# Side-chain swaps in a minibinder against a plant EF-hand protein

The target is an EF-hand domain-containing protein from flowering plants (Mesangiospermae), and the sequence used may represent only one domain. The site spans several helices and their connecting loops, presenting nonpolar surfaces bordered by charged residues.

Target sequence: MMEKVSQYVRVFNHFDENGDGRISASELRQCVEAIGGKVSWAEAEALVEVLDSDNDGLVGLDDFVRFVEEGEEEEKVKELKEAFKMYEMEGCGCITAKSLKRMLGRLGECKSIDECETMIARFDLNGDGVLSFDEFRVMML

Starting binder sequence: PSLMMRASEKVAREIAEKYNLSPEQELEVFEILYKLARKIEFRVGRYYRKFFEILTGKPYPPPQ

Folding the sequences together gives this model.
Amino acid sequence: MMEKVSQYVRVFNHFDENGDGRISASELRQCVEAIGGKVSWAEAEALVEVLDSDNDGLVGLDDFVRFVEEGEEEEKVKELKEAFKMYEMEGCGCITAKSLKRMLGRLGECKSIDECETMIARFDLNGDGVLSFDEFRVMML
Amino acid sequence: PSLMMRASEKVAREIAEKYNLSPEQELEVFEILYKLARKIEFRVGRYYRKFFEILTGKPYPPPQ
């Protein structure tokens, strides 16, 4: 029985084009396209930011293995929470007008902070000016 | 899903040929690739994009 870690290394190296032991947002995008998915540059950047434990802008082998192995037990709530993290301001646990403006800008929507505050206010159930995970979850129902 | 399954099979075959893997090892590679594809589909294709559409009222732009 060959070690599962061996196969992860082979998959990882297949997509690590420059052989530096890291996967960039660009390489992740190419990887996803090769296996039948499609992500934009903005989506790939958001994913790398969440996956990158070292905050160096690149995904290492350990991060890659963790991503693939994590959540083998399908849970809609887990994937919903992870999507929320792709929009949230780093470490705050919520979506702010600033984080929203940043993410919408990456997606081609040029919005002012005031416009983002207005968008948030439409779904901000407790009126605190940000979207919590619970508010995000209600929107997705 | 059949597109992701077939694409994952193709890439698994390419890796298996490169490293002279057994059929069992090729299957392990396929499982890794398919799990990756499905996680991207749920996280990005379903929830991340839906939030944009709900918030803006616009269809999600196709990836450039």

The 64-residue binder has two helices and a trailing loop, with the long second helix making most of the contacts. All complexes are computer models, so structures and binding outcomes alike are predicted rather than measured. Each variant is built on and compared with the incumbent, the best design up to that point. Swaps always refer to binder residues.

## Glu28→Asp and Arg49→Lys

This variant is level with the starting design by the score. In the second helix, the shorter Asp28 still touches target Gln7 but loses the hydrogen bond to it. Lys49 only grazes target Glu43, whereas arginine forms a salt bridge there and bonds to the backbone of target Lys38. These polar bonds appear dispensable when the charges are preserved. Neither swap is kept.

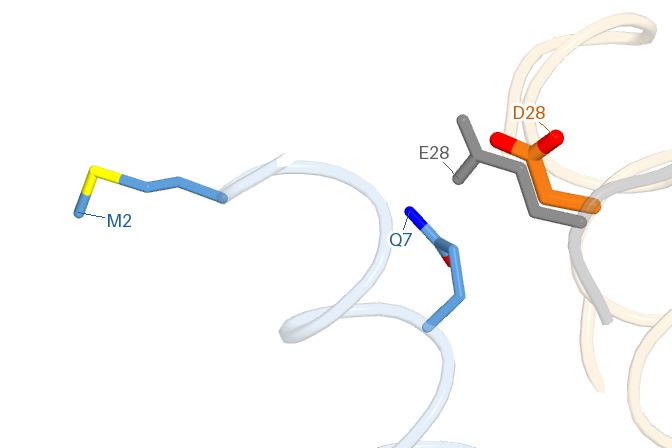
Glu28→Asp beside target Met2 and Gln7, with the old side chain gray, the new one orange and target residues blue. Here and below, any dashes link polar atoms that lie close in one sampled model; only those that persist from model to model count as bonds in the text.

## Arg43→Leu

Computed binding goes up with this swap in the middle of the second helix. Arginine lies against target Phe67 and Met86 and forms a salt bridge with Glu82. Leucine gives up the bridge but contacts target Leu47, Glu79, Glu82, Ala83 and Met86. The partly nonpolar pocket probably suits a hydrocarbon side chain better than a charged one. The variant becomes the incumbent.

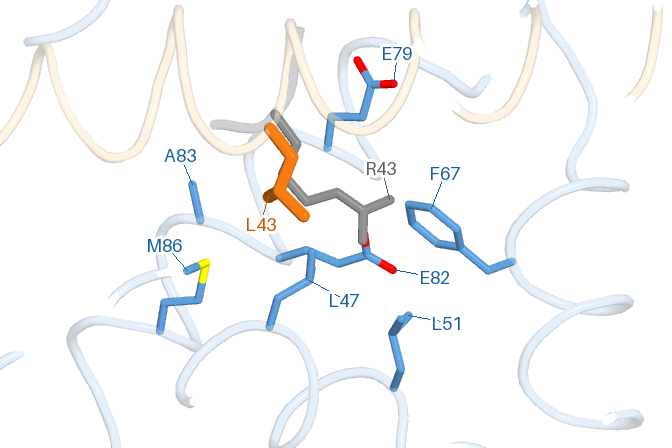
Arg43→Leu among target Leu47, Phe67, Glu82, Ala83 and Met86.

## Tyr60→Leu

Computed binding is essentially unchanged. In the trailing loop, leucine retains tyrosine's contact with target Leu107 but loses the packing and hydrogen bond with target Glu43. That bond seems to add little, perhaps because water can replace it. Tyr60 stays.

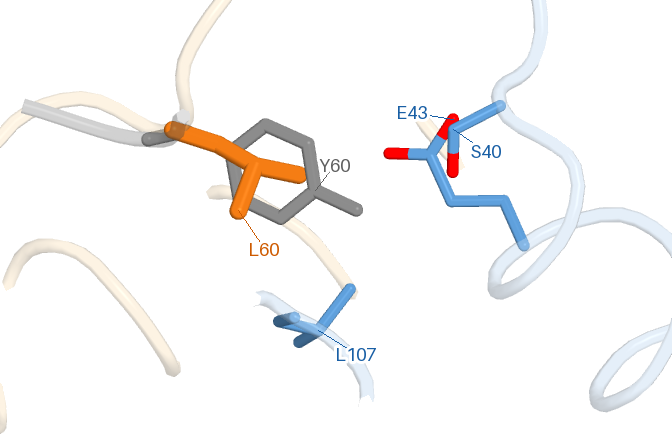
Tyr60→Leu near target Ser40, Glu43 and Leu107.

## Val44→Phe and Ile54→Lys

The pair is superior by the score and is carried forward. Phe44 keeps valine's contacts with target Val39 and Glu43 and also reaches target Leu47 and Met86. Lys54 remains against target Met139 but leaves Phe123, while binder Lys39 gains a salt bridge to target Glu79. Fuller packing by the ring is a plausible cause, although the swaps are not tested separately.

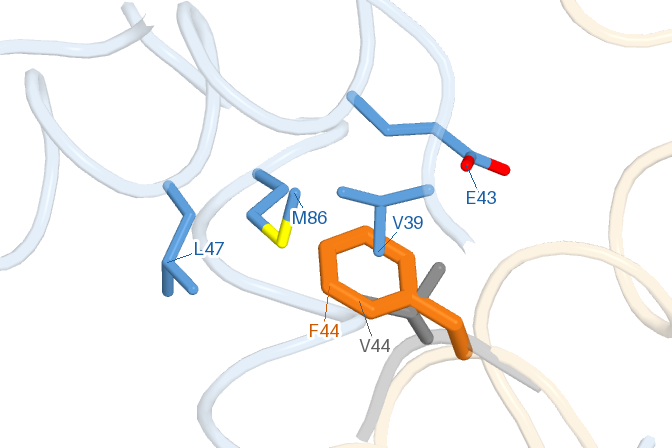
Val44→Phe with target Val39, Glu43, Leu47 and Met86.

## Met4→Pro and Phe42→Thr

Together these swaps raise computed binding, and both enter the incumbent. Near the start of the first helix, methionine rests on target Gly36, whereas proline only brushes Ile35 and Gly36. Thr42 keeps the contact with target Glu79 and loses that with Lys76. The contacts do not explain the gain, though a small polar residue may suit these charged neighbours better than an aromatic ring.

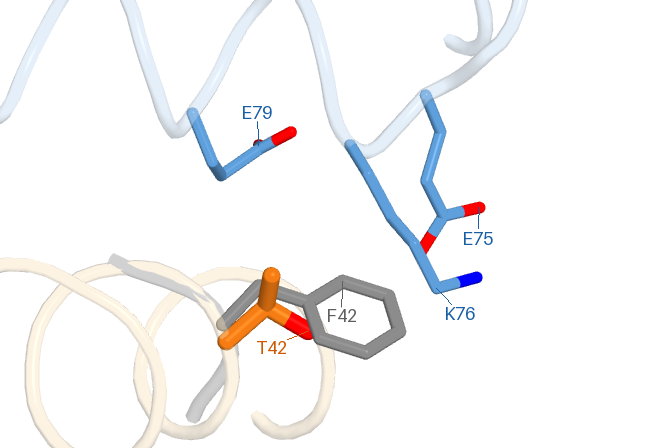
Phe42→Thr beside target Glu75, Lys76 and Glu79.

## Glu9→Arg, Gln25→Glu and Leu55→Ile

The variant ties with the incumbent by the score. Position 9 has no persistent target contact with either charge, and position 25 skims target Gln7 before and after. Ile55, late in the second helix, meets the same target residues as leucine: Leu100, Met119 and Phe123. With the interface so little altered, the tie is unsurprising. No swap is retained.

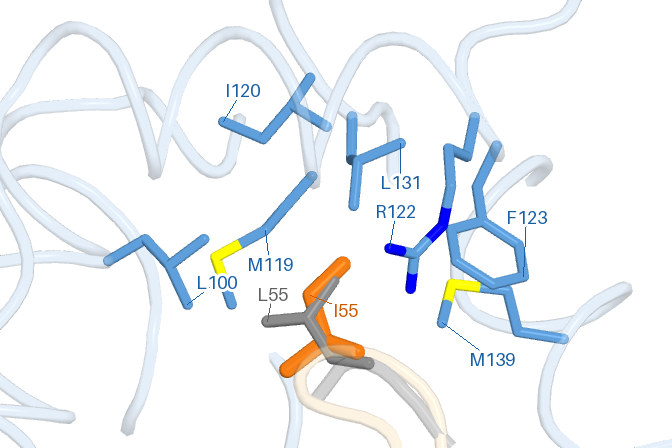
Leu55→Ile among target Leu100, Met119, Phe123 and Met139.

## Leu55→Ile

On its own, this swap leaves computed binding about where it was. Isoleucine adds target Met139 to leucine's contacts, and binder Thr56 now touches target Leu104 and Met119, but binder Glu28 loses its hydrogen bond to target Gln7. The nonpolar pocket appears to accept either isomer. The incumbent stands.

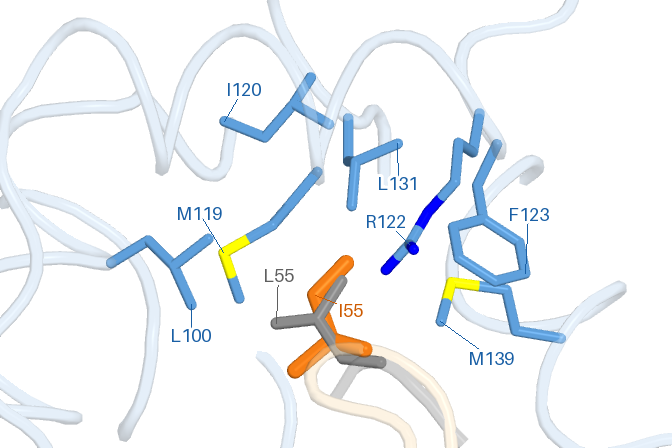
Leu55→Ile with target Leu100, Met119, Ile120, Phe123 and Met139.

## Lys50→Pro, Leu55→Val and Pro63→Ala

The score does not separate this variant from the incumbent. Pro50 makes only a glancing contact with target Met140, against which lysine rests. The smaller Val55 holds target Leu100 and Met119 but loses Phe123, and Ala63 in the loop leaves target Ser40. The model tolerates these losses and even a proline, which usually strains a helix. The swaps are dropped.

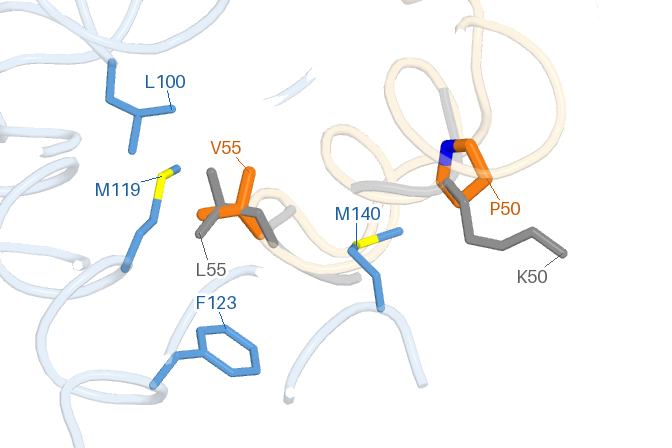
Leu55→Val and Lys50→Pro near target Leu100, Met119, Phe123 and Met140.

## Arg49→Ile

Computed binding goes down, so Arg49 stays. Isoleucine makes no lasting target contact, forfeiting the salt bridge to target Glu43 and the backbone hydrogen bond to target Lys38. The earlier Lys49 variant also lacks those bonds yet holds level. The position may therefore need a long, positive side chain near the acidic residue more than any particular bond.

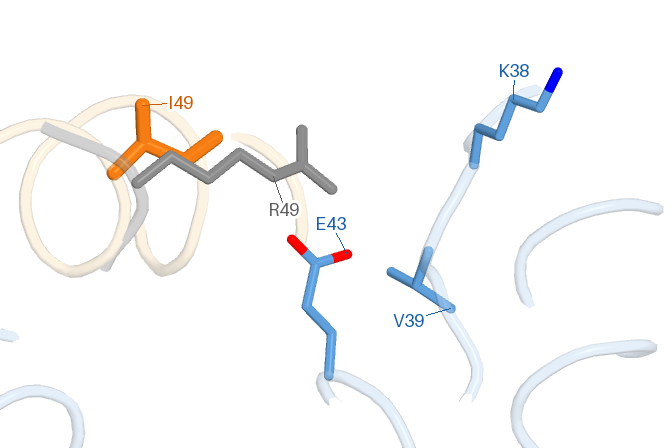
Arg49→Ile beside target Lys38, Val39 and Glu43.

## Tyr47→Leu and Lys50→Tyr

This variant is markedly inferior by the score and is discarded. Binder Tyr47 lies across target Glu79, Leu80 and Met140, whereas leucine shifts to Ala83, Tyr87 and Phe136. Tyr50 touches target Met140, as lysine does. Because position 50 has tolerated proline, the lost ring at 47 is the likelier cause, but a penalty for bulk at 50 cannot be excluded.

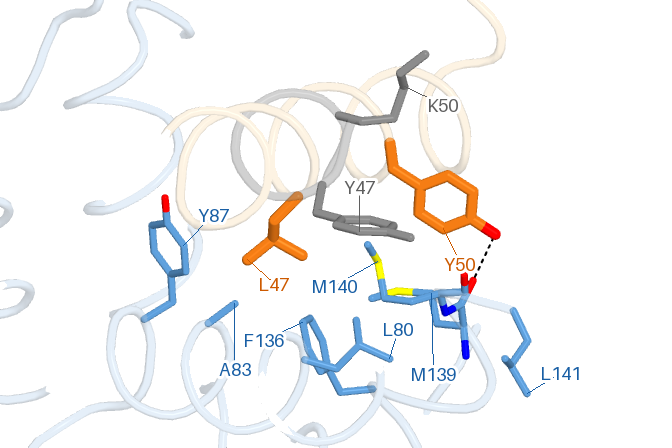
Tyr47→Leu and Lys50→Tyr with target Leu80, Ala83, Tyr87, Phe136 and Met140.

## Ile40→Val and Phe52→Tyr

Computed binding holds steady. Val40 preserves isoleucine's contacts with target Val32 and Phe67. Tyr52 keeps the ring against target Leu104, Leu107 and Glu109 and adds a hydrogen bond to Glu109. Both swaps conserve the nonpolar packing, and the added bond brings no evident net benefit. Neither is adopted.

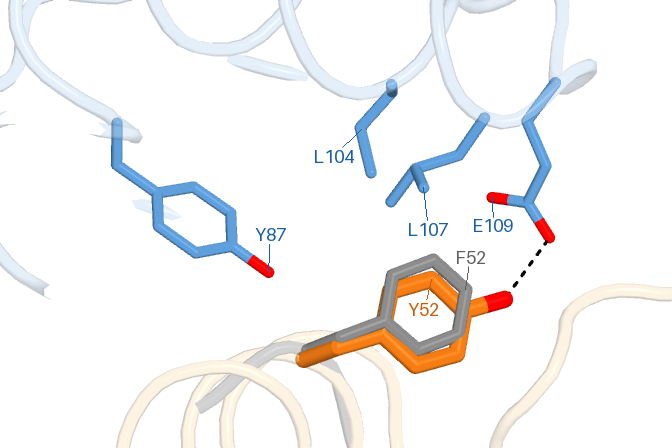
Phe52→Tyr among target Tyr87, Leu104, Leu107 and Glu109.

## Leu43→Ile and Phe52→Lys

Computed binding goes down sharply, and the incumbent is retained. Ile43, branched closer to the backbone, loses target Leu47 and Met86 while picking up Glu79. Lys52 forms a salt bridge with target Glu109 but places a charge beside target Leu104 and Leu107, where the ring sat. Either swap could weaken nonpolar packing, and their shares cannot be separated.

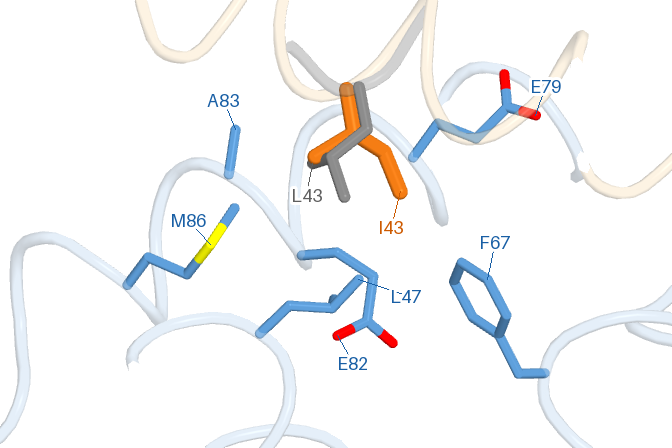
Leu43→Ile with target Leu47, Phe67, Glu79, Ala83 and Met86.

## Gln25→Glu, Lys35→Arg and Leu55→Ile

By the score this combination is superior, and it becomes the incumbent. Arg35 keeps lysine's salt bridge to target Glu70, and its guanidinium group offers more donors: the residue now hydrogen-bonds to target Tyr8 and the backbone of Val68. Glu25 scarcely meets target Gln7, and Ile55 again adds target Met139. Those two swaps have appeared in level variants, which points to Arg35 without isolating it.

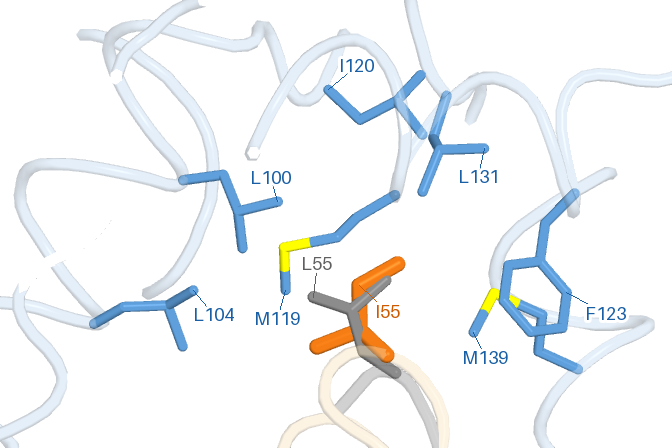
Leu55→Ile surrounded by target Leu100, Leu104, Met119, Phe123 and Met139.

## Ala37→His and Lys50→Val

The variant is on a par with the incumbent by the score. His37 keeps alanine's contact with target Ile35 and adds a hydrogen bond to its backbone. Val50 still touches target Met140 but loses lysine's bond to that backbone. The changes may offset each other, or both may be minor. Neither is carried forward.

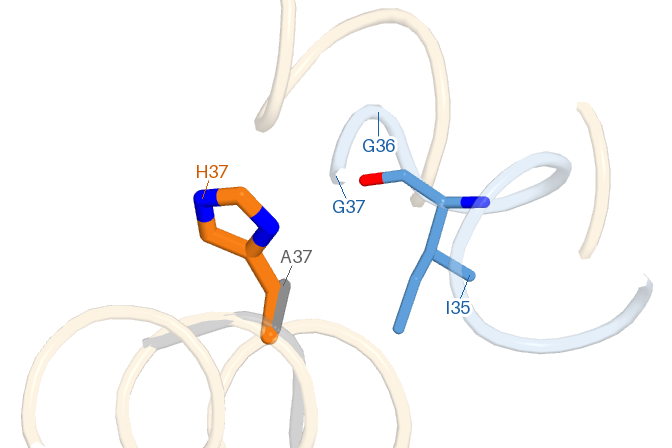
His37 replacing alanine in the swap Ala37→His, next to target Ile35, Gly36 and Gly37.

## Phe44→Val and Ile55→Leu

These two reversions are far inferior by the score and are not kept. Val44 no longer reaches target Leu47 or Met86. Leu55 loses target Met139 but gains a backbone hydrogen bond with target Arg122, and binder Arg35 loses its bond to target Tyr8. Since leucine and isoleucine are level at 55 when compared alone, removal of the Phe44 ring is the more probable cause.

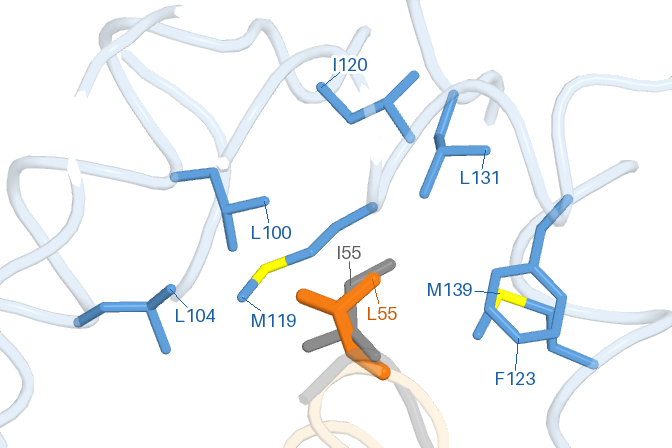
Ile55→Leu among target Leu100, Met119, Phe123 and Met139.

## Leu36→Ala and Phe51→Ile

Computed binding goes down steeply, leaving the incumbent in place. Leu36 sits against target Ile35, Phe64, Phe67 and Val68, a patch that alanine hardly reaches. Phe51 fills a broad pocket, in which isoleucine keeps target Tyr87, Phe136 and Met140 and gains Ala83 but loses Ile95, Leu100, Leu131 and Met139. Both swaps probably leave nonpolar space underfilled, and neither can be singled out.

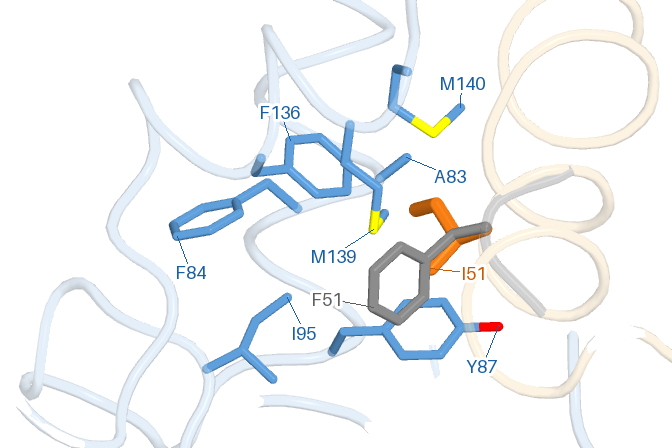
Phe51→Ile with target Ala83, Tyr87, Ile95, Phe136, Met139 and Met140.

## The resulting design

The best design overall is the Gln25→Glu, Lys35→Arg and Leu55→Ile variant, which also carries Met4→Pro, Phe42→Thr, Arg43→Leu, Val44→Phe and Ile54→Lys. It is far superior to the starting binder by the score, and its interface is predicted with confidence.

Final binder sequence: PSLPMRASEKVAREIAEKYNLSPEEELEVFEILYRLARKIETLFGRYYRKFFEKITGKPYPPPQ

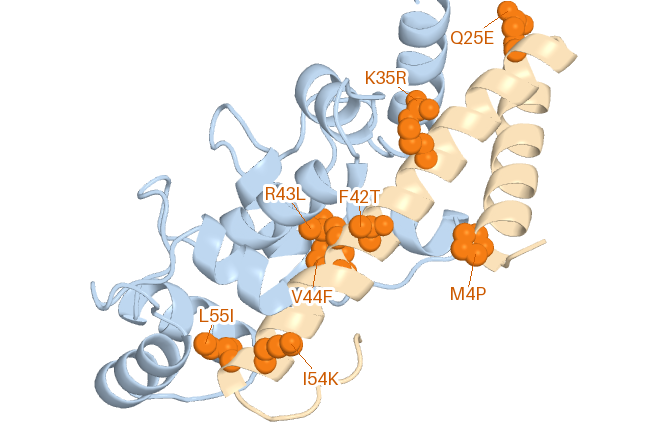
The whole final complex, with the target pale blue, the binder pale orange and side chains that differ from the start as orange spheres.

## What the predictions favor

The predictions favor a long helix with a well-filled nonpolar face. At its centre, they favor binder Leu43 and Phe44 against target Leu47 and Met86. On either side, the best design places Leu36 on the patch around target Phe64 and Phe67, Tyr47 beside target Leu80, Phe51 in the pocket around target Tyr87 and Phe136, and a ring at 52 against target Leu104 and Leu107. Much of this evidence comes from paired swaps, so individual contributions remain uncertain.

Along the polar margin, the models favor arginine or lysine at binder position 49, near target Glu43, and probably arginine at 35, near target Tyr8 and Glu70. Binder position 55 accepts leucine, isoleucine or valine, and positions 28, 37, 40 and 60 tolerate the alternatives tried.

The changes to avoid are smaller side chains at binder positions 36, 44, 47 and 51, isoleucine at 49, and probably isoleucine at 43 or a charge at 43 or 52. An extra hydrogen bond or salt bridge does not reliably raise computed binding, especially when it comes at the cost of nonpolar packing.